# Mutational analysis of a minibinder against a Sinomonas DUF559 protein

The target was a DUF559 domain-containing protein from Sinomonas, possibly a single domain of the full protein. The site was a largely helical surface, with hydrophobic side chains flanked by polar and charged ones.

Target sequence: MTTLLRTVADCARILPFEQAVVIGDSALQRGVDLGALGDAVRGGTPRGRRKALTVLESLEPATESVGESRTRLLLKRLGFESPAAQFELSTPAGAFRADFAWPELMVIVEFDGDGKYRNHGPAADVLAAERRRESLLMEQGWVLVRLRWADLDRPAEVRRRIEAAIATAARRIA

Starting 65-residue minibinder: MDIDELIEKLDEAFLKEVRKFFKKPKNKEDVYVIIEKIDKFRNAGDDIEKKLKYLKKLKKFIKKI

Predicted starting complex, target first:
């Protein structure tokens, strides 16, 4: 068993839940085996074992950023059904990938970190591409909710926005 | 203060610094660095000088990002 594997298992026992999930998601992306991680938790000290196993149940290796990990956990904490992560969808203009989707509801949730708008480079080209993508998704009937870092600390506002998106999508289907 | 008590205080200080990392927006490359630093601190075991060294390195890293 690698020392890294044991270190991640120990983090799942002792760190706050969200931090442990962020670490665990990142470790899985680096090739740490989830089964081996579970074995390390079960074979180690009983202190924090139940919490660590709950952390492991919450891991999603498809998550591509810290913001996405936090968004996923927020949606679960708010009581929403687990969305499909990194959901692939097709439009007449091509295939797209959404951070999170409830396809049966036609709702997409995306985390949009501040970093892509800080640079002086081709930010205008990025924004134009995002508007075009958003227009194409809306033409297919999707309702898009875009969350930023500050939103993750406002759970009541996030709930309200997602509930409104679900209602909007439902009216389109009705 | 005995050695075990000093080790506990170093462990608490290190975990407090790790929590500071998670208060700010982070990319996943920085998360990989944090995992490596936690691993090195853990592997120091009861070596107080190594634990103090790695705590100082973590504090320096957190100030830079």
């Amino acid at each position: 068993m690698t020392t890294l594997l044991r270190t991640v298992a120990d983090c799942a026992r002792i760190l706050p839940f969200e931090q442990a999930v962020v670490i665990g998601d990142s470790a899985l992306q680096r090739g740490v085996d989830l089964g081996a991680l579970g074995d390390a938790v079960r074979g180690g000290t009983p202190r924090g074992r139940r919490k660590a196993l709950t952390v492991l149940e919450s891991l999603e290796p498809a998550t591509e950023s810290v913001g996405e990990s936090r968004t996923r956990l927020l949606l679960k904490r708010l009581g929403f059904e687990s969305p499909a992560a990194q959901f692939e969808l097709s439009t007449p203009a091509g295939a797209f990938r959404a951070d999170f989707a409830w396809p049966e509801l036609m709702v997409i949730v995306e985390f949009d970190g501040d970093g892509k708008y800080r640079n002086h480079g081709p930010a205008a080209d990025v924004l134009a591409a995002e508007r075009r993508r958003e227009s194409l998704l809306m033409e297919q009937g999707w309702v898009l909710v875009r969350l930023r870092w500050a939103d993750l600390d406002r759970p009541a506002e996030v709930r309200r926005r997602i509930e409104a998106a679900i209602a909007t999508a439902a009216r389109r289907i009705a | 203060m005995d050695i075990d008590e000093l080790i506990e205080k170093l462990d608490e200080a290190f975990l407090k610094e790790v929590r500071k990392f998670f208060k700010k927006p982070k990319n996943k490359e920085d998360v990989y660095v944090i995992i490596e630093k936690i691993d090195k601190f853990r592997n120091a075991g009861d070596d107080i000088e190594k634990k103090l060294k790695y705590l100082k390195k973590l504090k320096k890293f957190i100030k830079k990002i």

All structures and effects reported here were computed, and none was measured. Each mutant was made from, and compared with, the current lead, initially the starting design.

## Y32K and N43D

On binder helix 2, Y32 lay against target S26 and R30, and N43 against target T3. With both replaced, predicted affinity was lower. The mutant could not be placed reliably on the target. Lysine may have been repelled by R30, although the two mutations were not separated.

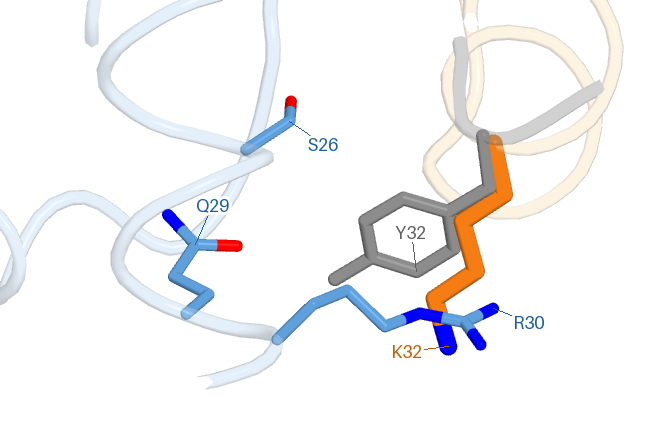
Y32K overlaid on the earlier pose near target S26, Q29 and R30, with the old side chain gray, the new one orange and target residues blue. Each close-up shows one of several predicted models, with close polar atoms joined by dashes; the discussion ignores those that don't recur across predictions.

## V31N and D39V

Also on helix 2, V31 contacted target V22, S26 and V66, while D39 hydrogen-bonded to target T3 and T7. The pair was predicted to weaken binding, and the pose became uncertain. Plausibly, asparagine was too polar for its valine neighbors, while valine could not replace the aspartate's hydrogen bonds.

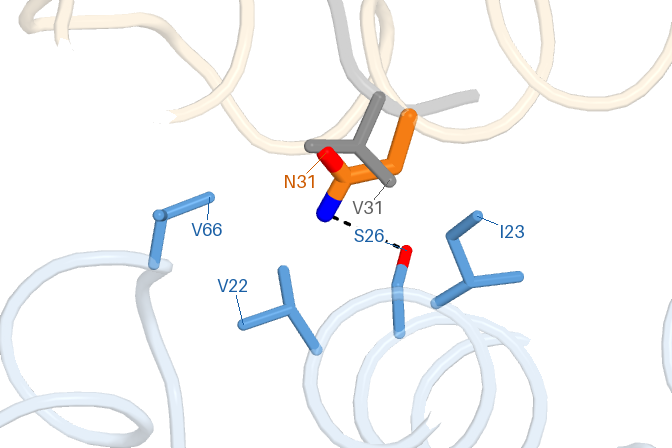
V31N with target V22, I23, S26 and V66.

## F22Q and I35Y

F22, on binder helix 1, rested on target Q19, V22 and I23; I35, on helix 2, met target L4 and I23. This mutant was computed to be unfavorable and had no dependable placement. Both mutations brought polar groups to a largely hydrophobic patch, a possible cause.

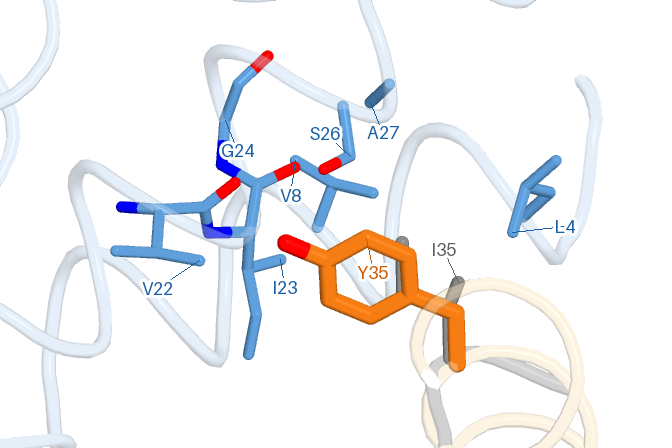
I35Y overlaid on the earlier pose, with target L4, V8, I23 and A27 among the residues drawn.

## I38L and D39L

Binder I38 sat against target T7 and C11, beside the hydrogen bonds from D39 to T3 and T7. Leucine at both positions gave lower predicted affinity. No trustworthy pose emerged. Losing the carboxylate was a likely cost, though altered branching at position 38 may also have mattered.

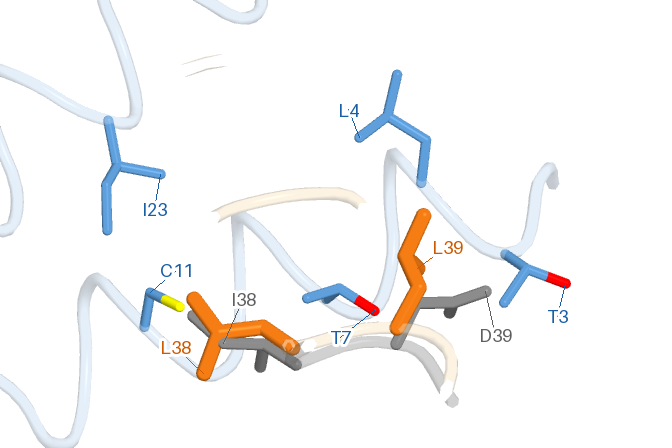
I38L and D39L with target T3, L4, T7, C11 and I23.

## F22V and I35V

These mutations shortened binder F22 and I35, which flanked target I23. They were predicted to weaken binding, and left the arrangement of the complex in doubt. Valine preserved hydrophobicity but was perhaps too small to cover the patch.

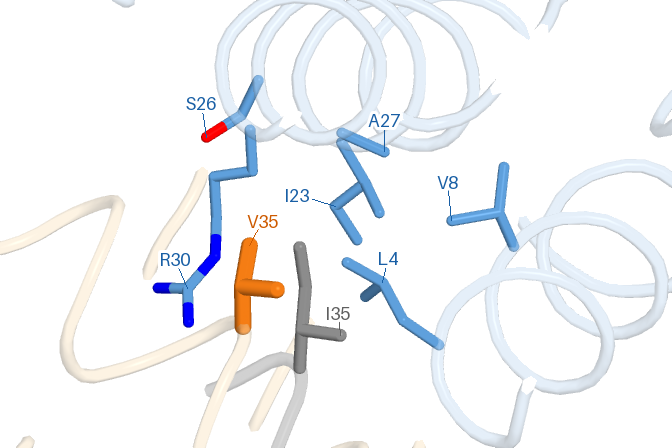
I35V with target L4, V8, I23, S26, A27 and R30.

## K28M and N43H

K28, early in binder helix 2, only grazed target Q29 and E64, while N43 contacted target T3. Predicted affinity was higher, and the mutant became the current lead. M28 lay across target D25, S26, Q29 and T63–S65, with a backbone hydrogen bond to S26. H43 stayed on T3, and binder Y32 traded target S26 for L4. The flexible, uncharged methionine probably contributed by covering more surface, but was not tested alone.

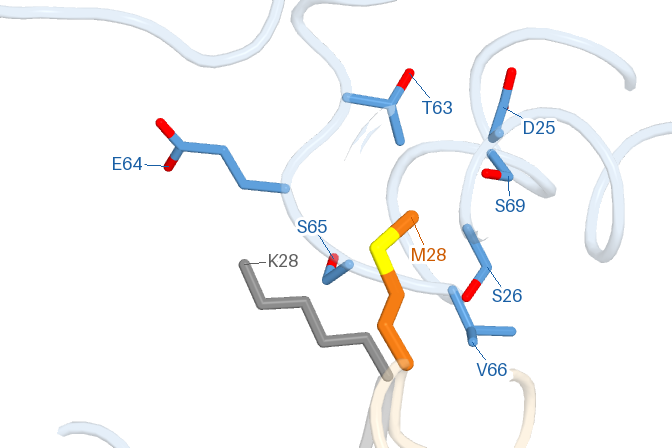
K28M with target D25, S26, T63–V66 and S69.

## I35F and D39F

In the current lead, I35 touched target V8 and I23, and D39 lay against T3, L4 and T7, hydrogen-bonding to T7. The double phenylalanine mutant was computed to be strongly unfavorable. Its position on the target was unresolved. The rings may have crowded the interface while removing a polar anchor.

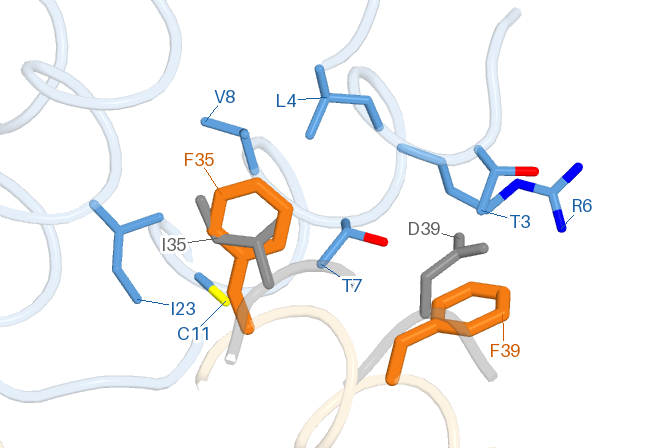
I35F and D39F with target residues including T3, L4, T7, V8 and I23.

## P25K and Y32F

P25, in the binder's loop, contacted target W149, and Y32 contacted target L4 and R30. The combination was predicted to strengthen binding and was carried forward. Both new residues kept the same partners; binder K26 gained target V66, and M28 lost target E64. Removing the hydroxyl may have suited L4, but the contacts offered no clear explanation.

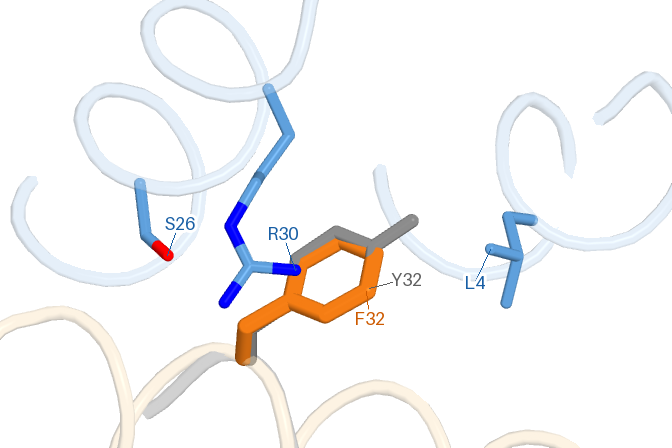
Y32F with target L4, S26 and R30.

## N27T and E36R

Binder loop residue N27 brushed target V66, and E36, on helix 2, was marginally in contact with target L4. Predicted affinity was higher, so both mutations were retained. T27 remained peripheral, whereas R36 settled against L4, and binder M28 lost target Q29. Arginine's long aliphatic stem may have helped cover the leucine.

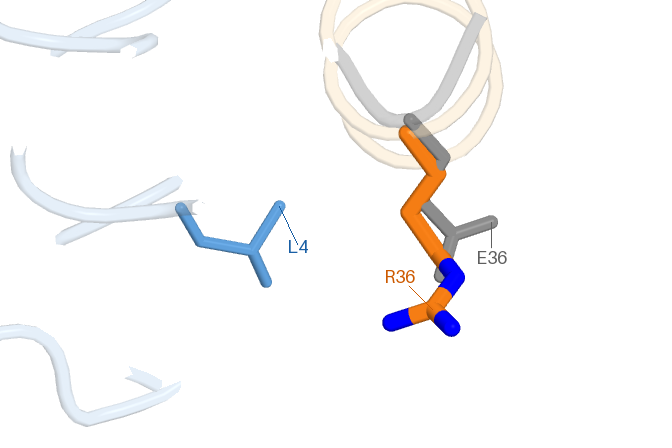
E36R with target L4.

## K25P and I35L

Binder K25, beside target W149, reverted to proline, and I35, by then contacting only target I23, became leucine. This was computed to be favorable, giving a new current lead. P25 kept W149, while L35 reached target L4 and V8 as well as I23. Contacts from binder K26 to V66 and M28 to D25 were lost. Leucine's shape probably fitted the hydrophobic patch better, though proline may have shared the effect.

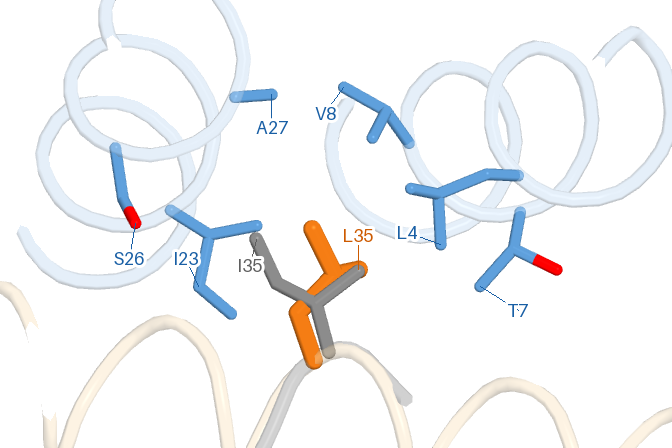
I35L with target L4, T7, V8, I23, S26 and A27.

## F22V and R42H

Binder F22 covered target Q19, V22 and I23. R42, on helix 2, contacted target T7 and formed a salt bridge with D10, despite the nearby positive charge of R6. Together the mutations were predicted to weaken binding. Binder V22 retained only Q19, H42 scarcely reached D10, and P25 left target W149. New helix 1 contacts with target I14, L15 and Q19 apparently did not offset the lost packing and salt bridge.

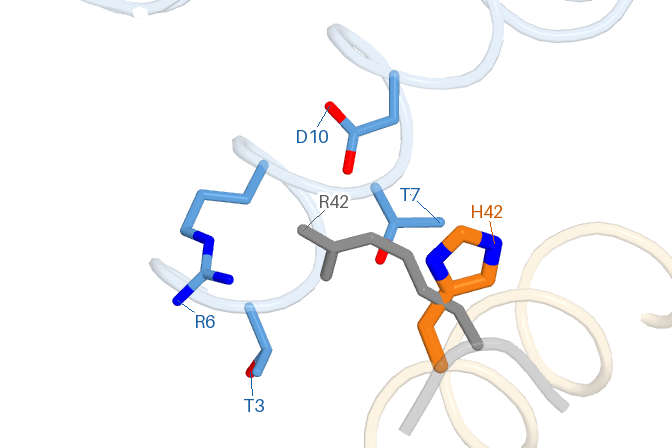
R42H with target T3, R6, T7 and D10.

## L15M and D39L

L15, on binder helix 1, skimmed target I14 and L15, while D39 hydrogen-bonded to target T3 and T7. Predicted affinity was much lower. M15 contacted target L15, and L39 lay against both threonines but could not hydrogen-bond to them. Every mutant that replaced D39 had now fared worse, suggesting that those bonds mattered, although each carried a second mutation.

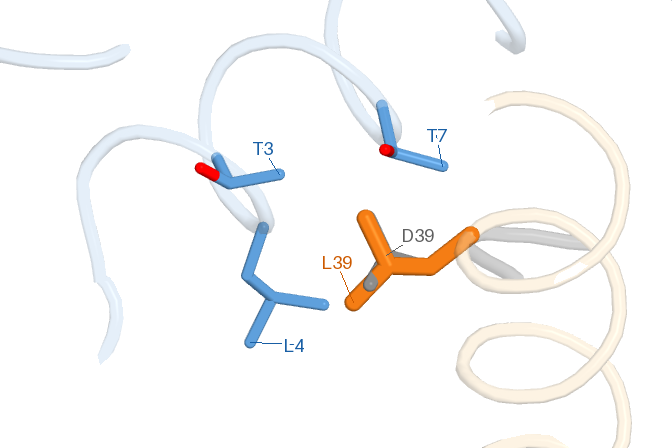
D39L with target T3, L4 and T7.

## R19D, P25K, K26V and H43D

R19, on binder helix 1, and K26, in the loop, made glancing contact with target Q19 and V66, respectively. P25 rested on target W149, and H43 on T3. The four mutations were predicted to strengthen binding and entered the current lead. D19 hydrogen-bonded to Q19, V26 sat against V66, and D43 largely withdrew from T3. K25 kept W149 and formed a salt bridge with target D114, which it had not done earlier. Any of the added interactions could have contributed.

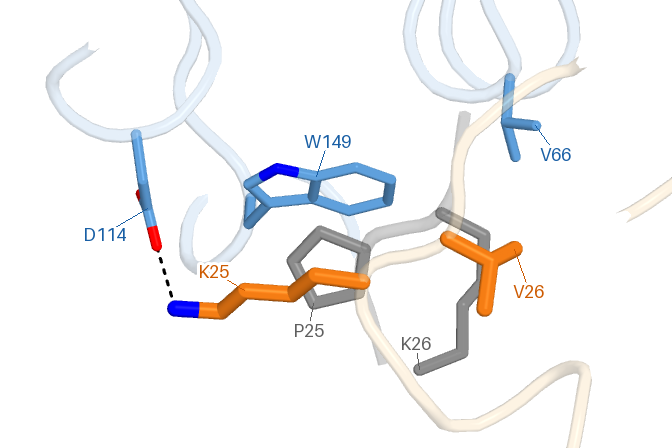
P25K and K26V with target V66, D114 and W149.

## F22Y and F32S

Binder F22 lay on target Q19, V22 and I23, and F32 between target L4 and R30. The mutant was computed to be unfavorable. Y22 gained hydrogen bonds to target E18 and, through backbone, R70, but left I23. S32 hydrogen-bonded to R30 but lost L4, and binder M28 and V31 lost target V66 and V22, respectively. The added polar contacts seemingly did not repay the lost hydrophobic ones.

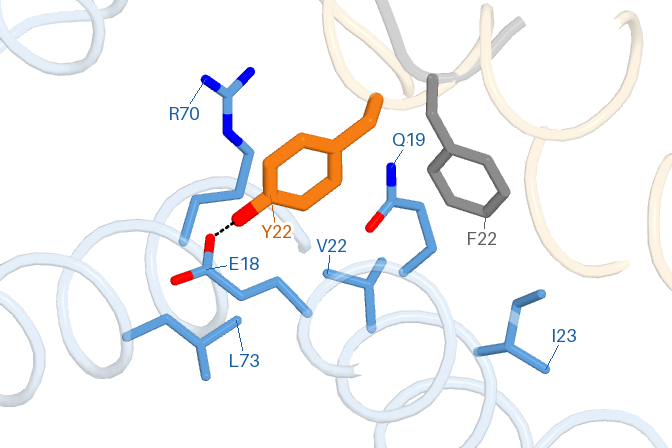
F22Y with target E18, Q19, V22, I23, R70 and L73.

## F22L and F32D

The same binder rings, F22 over target Q19, V22 and I23 and F32 against L4 and R30, became leucine and aspartate. This was predicted to weaken binding substantially. L22 gained a backbone hydrogen bond with target R70 but lost V22; D32 formed a salt bridge with R30 but lost L4. Again, hydrophobic coverage appeared to be worth more than the new polar interactions.

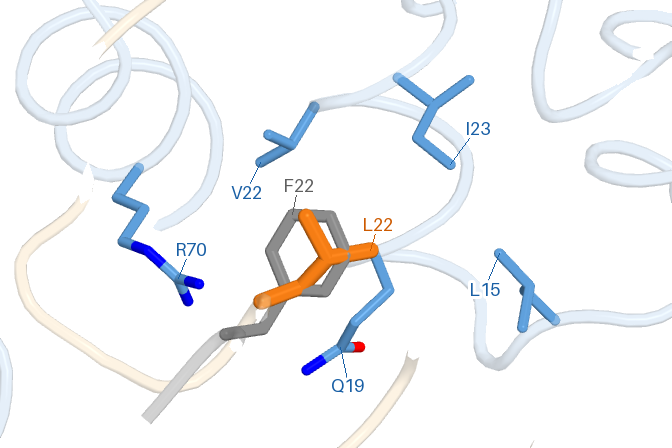
F22L with target L15, Q19, V22, I23 and R70.

## K25R and L35M

Binder K25 paired with target D114 and touched W149, while L35 contacted target L4, T7, V8 and I23. Predicted affinity was essentially unchanged, and the current lead stood. R25 preserved the salt bridge and the W149 contact, and M35 kept all its predecessor's partners except V8. Both mutations conserved the side-chain chemistry, which probably explained the tolerance.

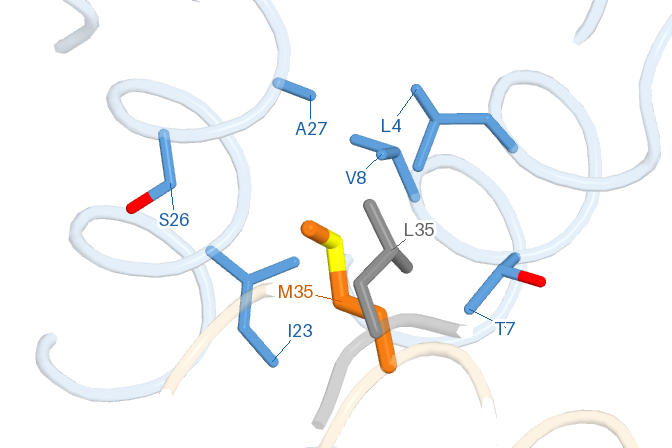
L35M with target L4, T7, V8, I23, S26 and A27.

## Final design and interface requirements

The best design carried R19D, P25K, K26V, N27T, K28M, Y32F, I35L, E36R and N43D. Its interface was modelled with confidence, and its predicted affinity was far higher than that of the starting design.

Final sequence: MDIDELIEKLDEAFLKEVDKFFKKKVTMEDVFVILRKIDKFRDAGDDIEKKLKYLKKLKKFIKKI

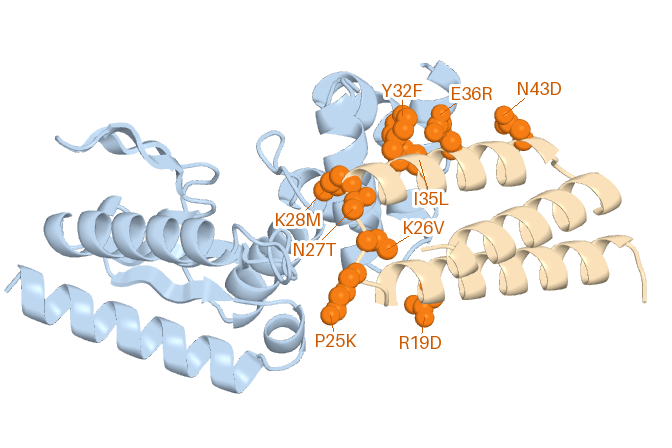
The final complex, with the target pale blue, the binder pale orange and side chains that differ from the start as orange spheres.

Because mutations were always combined, individual preferences remained inferences. The predictions favored a hydrophobic center on the binder: phenylalanine at 22 over target V22 and I23, phenylalanine at 32 against L4 and R30, and leucine, or possibly methionine, at 35 against L4, V8 and I23. Binder V31 and I38 extended this surface, and M28 and V26 covered the region around target V66.

Around that center, the predictions favored matched polar partners: binder D39 for target T7, R42 for D10, lysine or arginine at 25 for D114, and possibly D19 for Q19. They disfavored designs with hydrophobic residues at 39, smaller or more polar residues at 22, 31 or 32, aromatic rings or valine at 35, or histidine at 42. New hydrogen bonds and salt bridges accompanied higher predicted affinity when the hydrophobic center stayed intact, but not when they came at its expense.